# Substitutions in a minibinder against a SpoOB alpha-helical domain-containing protein

The target was a SpoOB alpha-helical domain-containing protein from Bacillaceae.

Target sequence: MEYHEVMTLLGFTRHEWMNRLQLLHSYSKLGKDEKVQEKIEEAIYLADEERKLSNLNIPETFVWILSFNWTYSQFRIKFHVEESIPKIWEYDKRIRENLEAVVDALSESAQEMELYEGLLHVKTREEEPVIEMSFVGTFTGWNNLQLIGQKDYVREVKIESLPEKKSRCTIVLACNI

Starting binder: MRLLFLYRAMADAAGDPERVLEYVEEYYEEAKENPQEVSHDGLEFIEDIAEMIKDEDIKQRILDTRKRVIGLL

Predicted complex (target, then binder):
């Protein structure tokens, strides 16, 4: 492990926590108590999901997920890890590479001036460990996702129309191949 | 680091819409130098404070500047 890379990651996480604290303070000064409570609950939830993710023993994927919001500036994810995920540690590098390929393809369909909200869910689907990702926003097209959907590790690509000309794109990736 | 303290500056100035706008414009100038420090939650905060402003011209100018910040990403 490179000490410089660890120092950089710790810096990113420190900045993220400082950002949360400054926003909590600012909402509190505005008297937006419900927003303060919402943001506190989100932070607690994130910390517990991070603990569950670390317990899967998939360090390359763990670092990729934790650094996602810095890598893909138009995208933000929250993540959820189910209890009782089968052992996937031997697939760590492949999981990371597959996630990266899928998100890179999706990001090519992003519009300028748009922010995309996403959820990443580590779960079991029909006894298979999978990662399900969904993103909401306006996309320029689906050609890149159609190509990535042909990969053997992609179990499903689902596109749903939403109000205000938005779409939800859901991609399910196998974590055991 | 400077971007993080501008949220508090905006909140402290909430009773003065023109001052809030000045801080949002400063936020944009800092974001040009440090786009990696811009957060989606921070952009949400700027939108939330704009919604509190009754002067429609100033409110719209804040929202327009917020959009220019998004364009840096």
């Amino acid at each position: 492990m490179e000490y410089h890379e660890v120092m950089t990651l710790l810096g990113f996480t420190r900045h993220e926590w400082m950002n949360r604290l400054q926003l909590l303070h600012s909402y509190s000064k505005l008297g937006k108590d419900e927003k303060v409570q919402e943001k506190i609950e989100e932070a607690i939830y994130l910390a517990d999901e991070e603990r569950k993710l670390s317990n899967l023993n998939i360090p390359e994927t763990f670092v990729w997920i934790l650094s996602f919001n810095w890598t893909y500036s138009q995208f933000r994810i929250k993540f959820h890890v189910e209890e009782s995920i089968p052992k996937i540690w031997e697939y760590d590098k492949r999981i990371r590479e597959n996630l990266e390929a899928v998100v890179d393809a999706l990001s090519e369909s992003a519009q300028e001036m748009e922010l995309y909200e996403g959820l990443l869910h580590v779960k079991t689907r029909e006894e298979e460990p999978v990662i399900e990702m969904s993103f909401v926003g306006t996309f320029t097209g689906w050609n890149n996702l159609q190509l990535i959907g042909q990969k053997d590790y992609v179990r499903e690509v689902k596109i749903e129309s939403l109000p205000e000309k938005k779409s939800r794109c859901t991609i399910v990736l196998a974590c055991n191949i | 680091m400077r971007l993080l303290f501008l949220y508090r500056a905006m909140a402290d100035a909430a009773g003065d819409p023109e001052r809030v706008l000045e801080y949002v414009e400063e936020y944009y100038e800092e974001a040009k130098e440090n786009p990696q420090e811009v957060s989606h939650d921070g952009l949400e905060f700027i939108e939330d404070i704009a919604e509190m402003i009754k002067d429609e011209d100033i409110k719209q100018r804040i929202l327009d500047t917020r959009k220019r910040v998004i364009g840096l990403l």

All structures and binding effects here were computed rather than measured, and they may be mistaken.

1. Against the starting binder, the first parent, M1->K, A11->I and D48->Y were predicted to give a far poorer binder. Binder A11 had sat against target S26, K29 and L30, while D48 had hydrogen-bonded to target Y27 and paired with K35. Isoleucine may have crowded the first site, and tyrosine could not supply the charge at the second, but there was no reliable pose to check either idea.

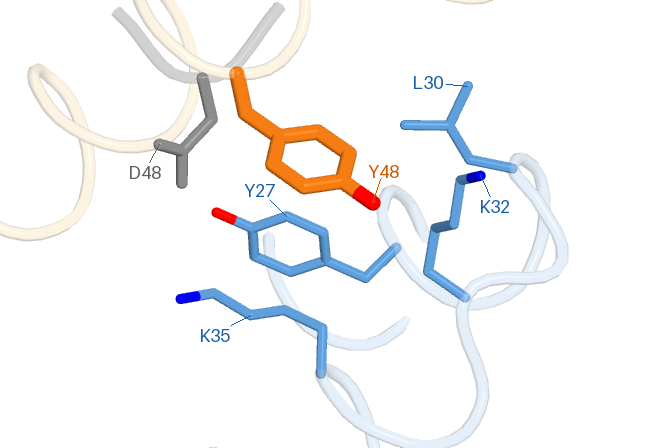
D48->Y near target Y27, L30, K32 and K35, with the old side chain gray, the new one orange and target residues blue. These views use one predicted model apiece and draw its polar contacts as dashes; only those that persist from model to model count as bonds in the text.

2. After L4->K, A11->K and D41->W, modelled binding fell far below the parent's. The binder could not be placed with confidence. Tryptophan removed the carboxylate that had bridged to target K39 and R76, and lysines replaced side chains that had packed against the target's helical surface. Any of these could have been responsible.

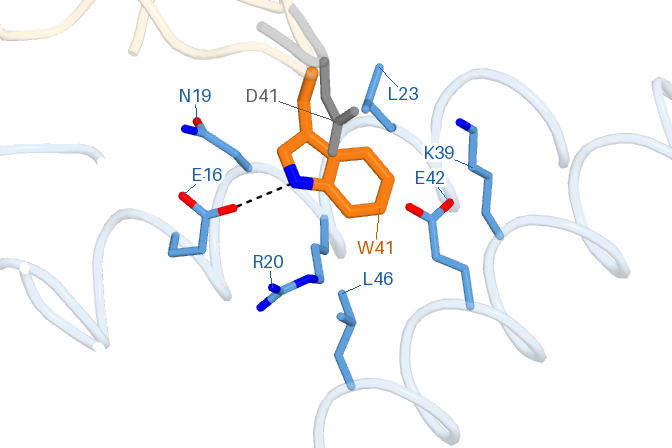
D41->W with target residues including R20, L23, K39 and E42.

3. The design with M1->R, E37->K and D48->P was expected to bind much more weakly than the parent. Again no dependable complex emerged. Proline was the likeliest culprit, since it removed the acid facing target Y27 and K35 and probably disturbed the binder's third helix, though the charge reversal beside target H15 may have contributed.

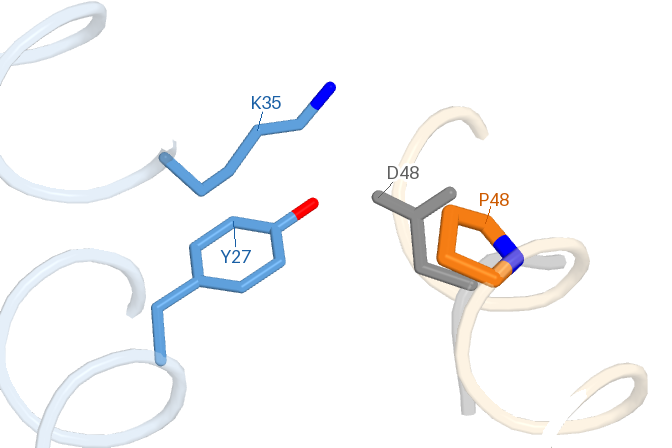
D48->P near target Y27 and K35, with the variant laid onto the parent's pose.

4. Introducing A11->P, E37->D and I70->L weakened predicted binding. Binder P11 still fitted against target S26, K29 and L30, but nearby binder R8 lost its packing on target H25 and its backbone hydrogen bond to S26, suggesting a distorted first helix. The shorter D37 no longer held target H15, and L70 let go of target M113 and L115.

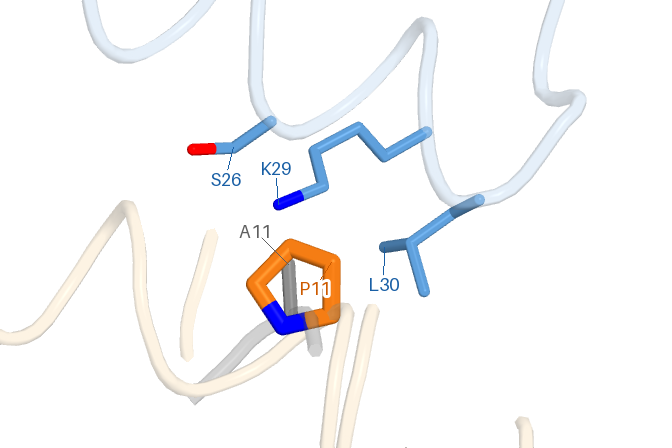
A11->P beside target S26, K29 and L30.

5. Together, D12->S, F45->R and L73->T were expected to weaken the complex severely. Binder F45 had filled a largely hydrophobic patch formed by target L23, S26, Y27 and L30, presumably a poor place for a charge. Serine also gave up the salt bridge to target K29. The pose was too uncertain to show what replaced these contacts.

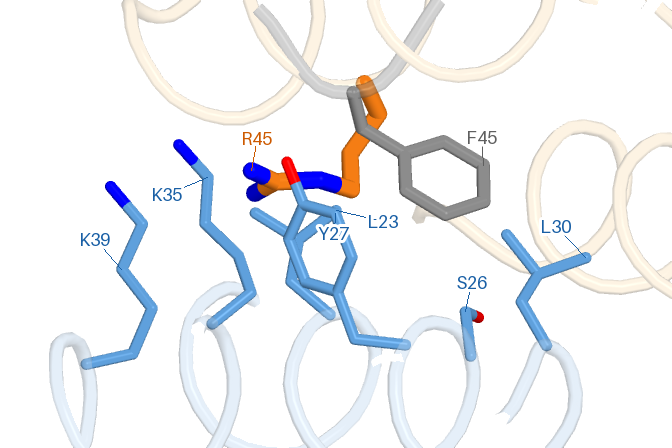
F45->R near target L23, S26, Y27 and L30, with the variant laid onto the parent's pose.

6. Compared with the parent, M1->F, F45->W and L73->S were predicted to make a poorer binder. Binder W45 covered the same target residues as phenylalanine, and F1 added packing on target H15. The terminal serine, however, lost the leucine's packing and backbone hydrogen bond with target S73. That loss, or a tighter squeeze for the indole, may have outweighed the gain.

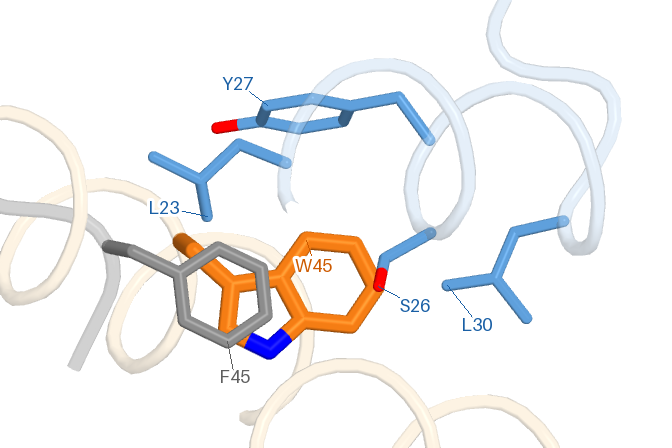
F45->W against target L23, S26, Y27 and L30.

7. With Y7->L, E37->S and H40->W, computed binding moved downward. Binder W40 kept the hydrogen bond to the target S73 backbone and spread onto Q74, Y116 and E117. But L7 lost target L23, binder positions 7 and 8 lost their backbone hydrogen bonds to target S26, and S37 only grazed target H15. The larger ring apparently did not compensate for a looser first helix.

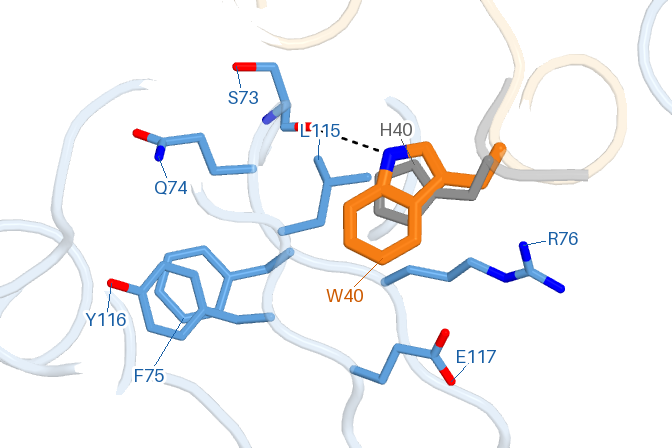
H40->W among target S73, Q74, F75, R76, L115, Y116 and E117.

8. The design carrying L4->Q, P35->T and R68->Y was predicted to bind more strongly, and it became the parent. Binder Q4 lay against target M18, N19 and Q22, a partly polar site suited to an amide. Binder T35 and V38 made backbone hydrogen bonds to target R76, binder Q36 reached target W70, and binder H40 bonded to the target L115 backbone. Removing proline may have let the loop settle along the target's strand, although that substitution was not tested alone. Binder Y68 made no lasting contact.

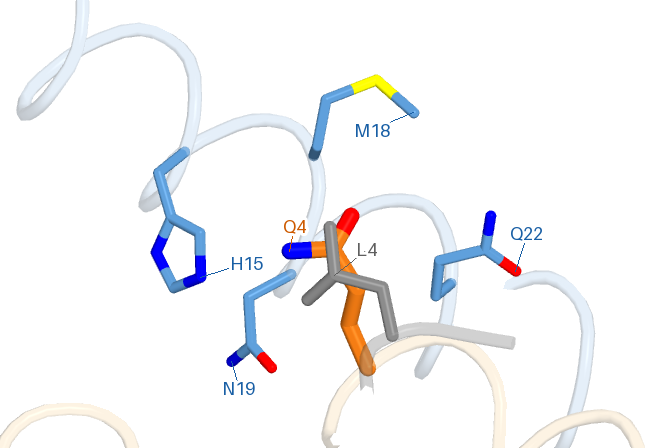
L4->Q beside target H15, M18, N19 and Q22.

9. Putting M1->E, A11->F and E37->P into this new parent sharply reduced predicted binding. No trustworthy pose remained, as with isoleucine and lysine at binder position 11, which suggested little room beside target S26 and L30. Proline also removed the glutamate that had hydrogen-bonded to target H15 and may have constrained the loop.

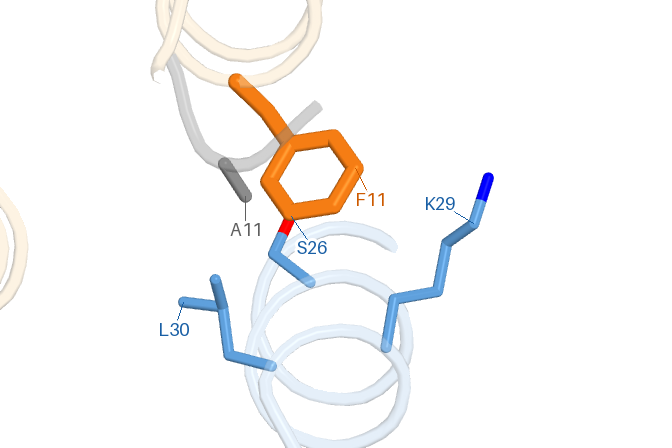
A11->F beside target S26, K29 and L30.

10. Y7->S, Q36->E and I70->H were expected to weaken the complex greatly. Binder S7 lost the ring's packing on target L23, and E36 came away from target W70. The hydrogen bonds from binder T35 to target R76 and from binder H40 to target L115 went too, so both the first helix and the loop region seemed to loosen. Binder I70 had been only a marginal contact.

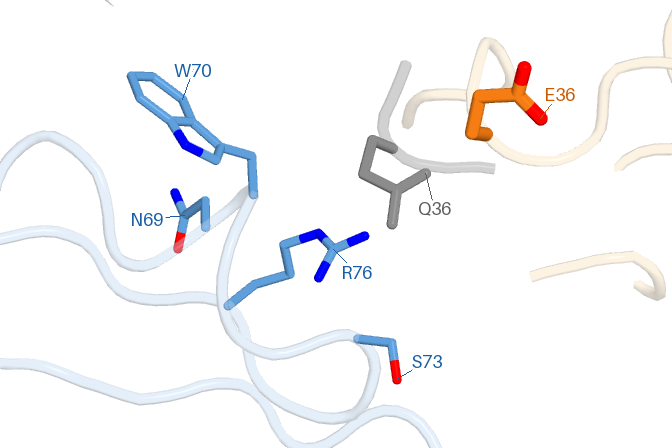
Q36->E near target N69, W70, S73 and R76.

11. Against the parent, Q4->E, Y7->K and H40->W were predicted to leave a much poorer binder. Binder E4 lost target M18, and K7, like leucine and serine before it, failed to replace tyrosine on target L23. W40 still lay on target R76, L115 and E117 but lacked histidine's hydrogen bond to the L115 backbone. Each substitution gave something up, so the blame could not be assigned.

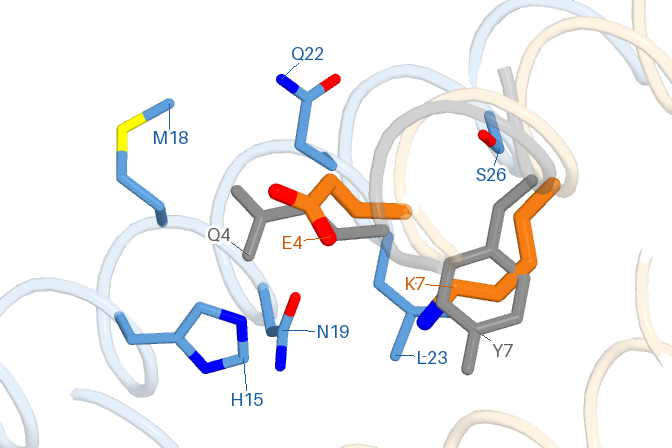
Q4->E and Y7->K near target M18, N19, Q22, L23 and S26.

12. Modelled binding dropped steeply after R8->V, D41->E and F45->M. Binder V8 could not keep arginine's hydrogen bond to target H25, and M45 no longer reached target L30. E41 lost the salt bridge to target K39 despite keeping its charge, which suggested that side-chain length mattered there as well.

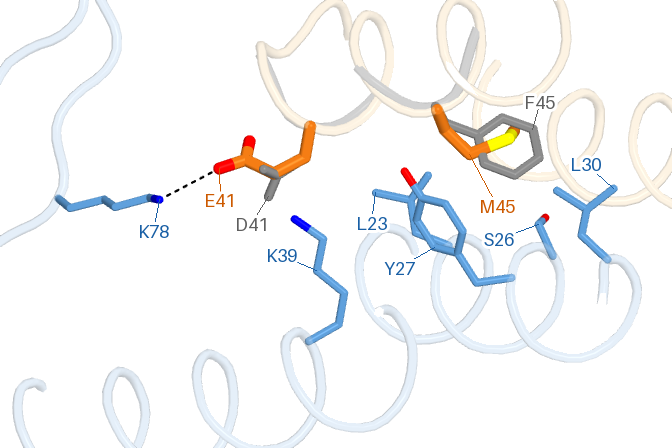
F45->M and D41->E near target L23, S26, Y27, L30 and K39.

13. The Q4->L, D12->M and Q36->G design was expected to bind far more weakly than the parent. Binder M12 gave up the salt bridge to target K29 and found nothing in exchange. G36 only brushed target W70 and probably made the loop more flexible, while L4 retained target M18 and N19 but lost Q22.

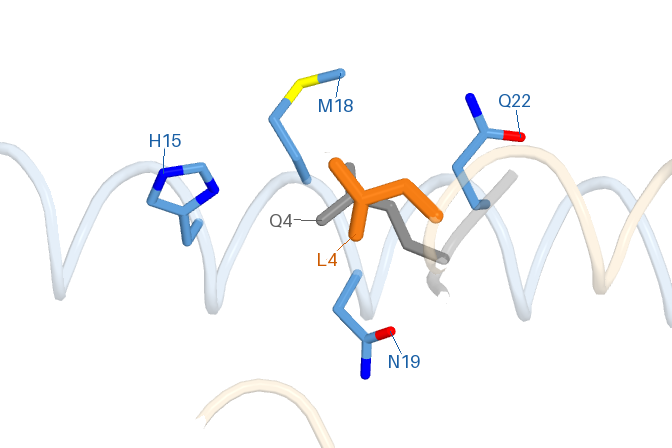
Q4->L beside target H15, M18, N19 and Q22.

14. When D12->H, E37->Q and G71->P were introduced, predicted binding weakened greatly. The salt bridge to target K29 was lost again, and binder Q37 moved from target H15 to L115. Binder T35 also lost its bond to target R76, consistent with a rearranged loop. P71 stayed at the edge of the interface but may have strained the binder's last helix.

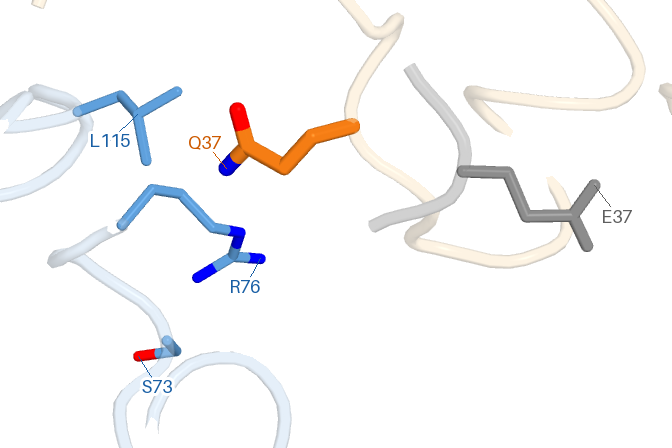
E37->Q near target S73, R76 and L115, with the parent laid onto the new pose.

15. Q4->K, Q36->F and L73->F were expected to strengthen the complex, and this design became the parent. Binder F73 kept target L115 and added packing on S73 and Q74, with a backbone hydrogen bond to Q74. F36 set an aromatic ring against target W70, while K4 kept glutamine's neighbours, target M18, N19 and Q22. The rings offered the most plausible explanation, though neither was tested separately.

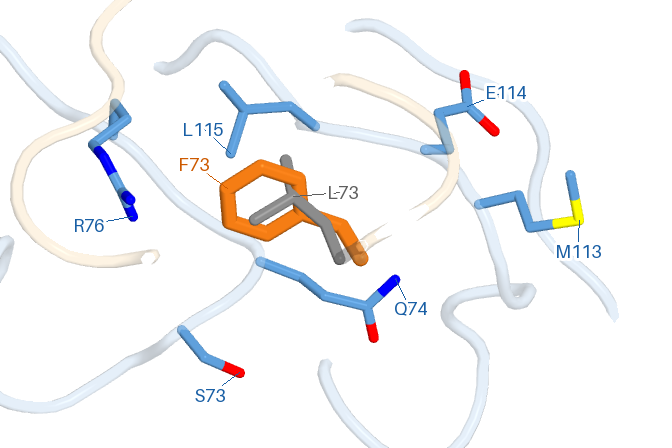
L73->F among target S73, Q74, R76, M113 and L115.

16. Relative to that parent, R8->A, F36->D and V38->P were predicted to give a far poorer binder. Binder A8 kept its backbone bond to target S26 but lost H25, and D36 left target W70. Binder positions 35 and 38 both lost their backbone bonds to target R76, and binder H40 no longer rested on target R76 and L115. Proline, which has no amide hydrogen, probably suited this backbone pairing badly.

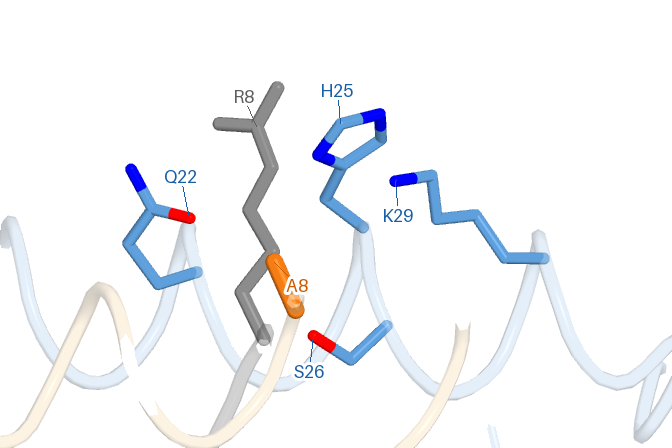
R8->A near target Q22, H25, S26 and K29.

17. Computed binding declined with K4->L, F36->Q and F73->L, which restored the starting residues at these positions. Binder Q36 only skimmed target W70, L73 retained just target L115, and L4 traded target M18 and N19 for H15. This supported a role for the rings, although the simultaneous change at position 4 left it unproven.

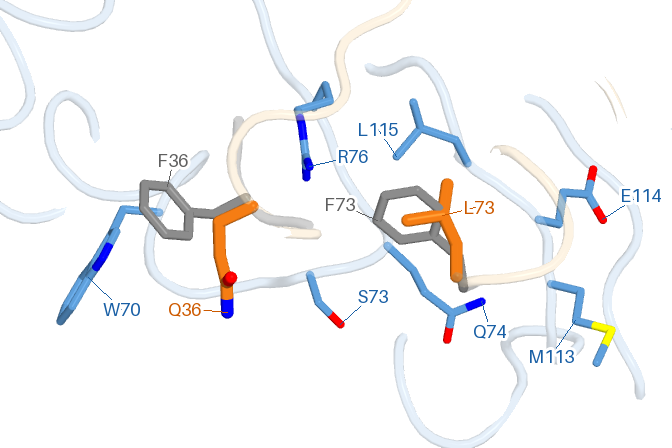
F73->L and F36->Q near target W70, S73, Q74, R76 and L115.

18. The design with K4->M, F5->Y and F36->Y was predicted to bind about on par with the parent, which was kept. Binder Y5 and Y36 lay on target Q22 and W70 respectively, as the phenylalanines had, and M4 added target H15 to lysine's contacts. Keeping the rings and a long, flexible chain at position 4 seemed to be enough.

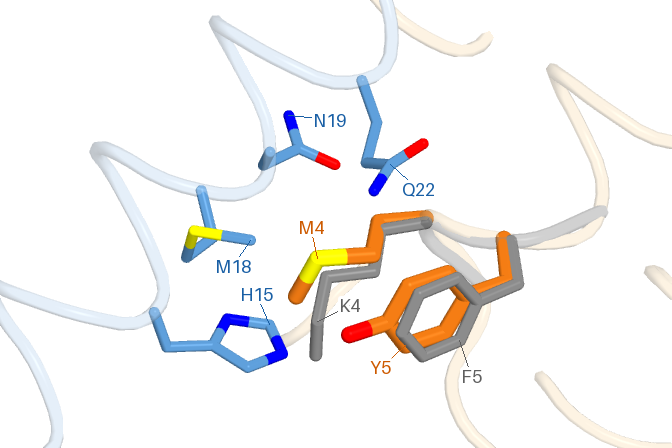
K4->M and F5->Y beside target H15, M18, N19 and Q22.

Design 15 was the best overall, with a confidently modelled interface and far better predicted binding than the start. It accumulated L4->K, P35->T, Q36->F, R68->Y and L73->F through designs 8 and 15.

Final binder: MRLKFLYRAMADAAGDPERVLEYVEEYYEEAKENTFEVSHDGLEFIEDIAEMIKDEDIKQRILDTRKYVIGLF

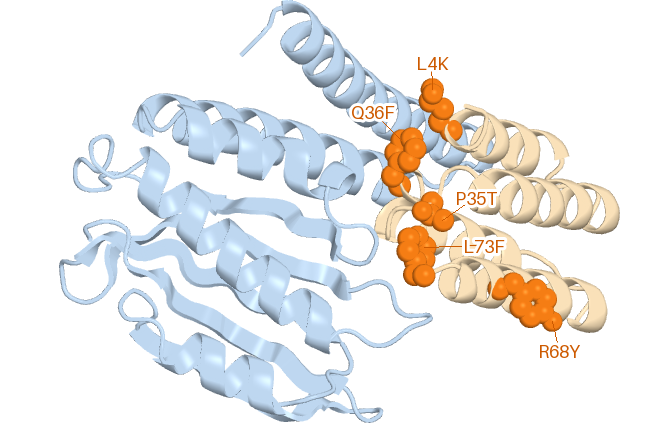
The final complex, with the target pale blue, the binder pale orange and side chains that differ from the start as orange spheres.

Because substitutions always came in groups, the preferences at single positions remained inferences. Against the target's helical face, the predictions favored aromatic binder residues Y7 and F45 on target L23, with F45, I49 and M52 covering target L30 and a small alanine at position 11. Binder position 4 accepted glutamine, lysine or methionine across target M18, N19 and Q22, and binder R8 supplied a long side chain against target H25. Around this core, the favored designs kept acids opposite the target's lysines: D12 with K29, D41 with K39, E44 with K35 and K39, and D48 with K35.

At the neighbouring strand and loops, the predictions favored a binder backbone free to hydrogen-bond to target R76 at positions 35 and 38, phenylalanine or tyrosine at 36 against target W70, histidine at 40 bonding to the target L115 backbone, and phenylalanine at 73 on target S73, Q74 and L115. They disfavored designs that put bulk at binder position 11, removed the rings at 7 or 45, replaced the salt-bridging aspartates, or introduced proline into the helices or the contact loop.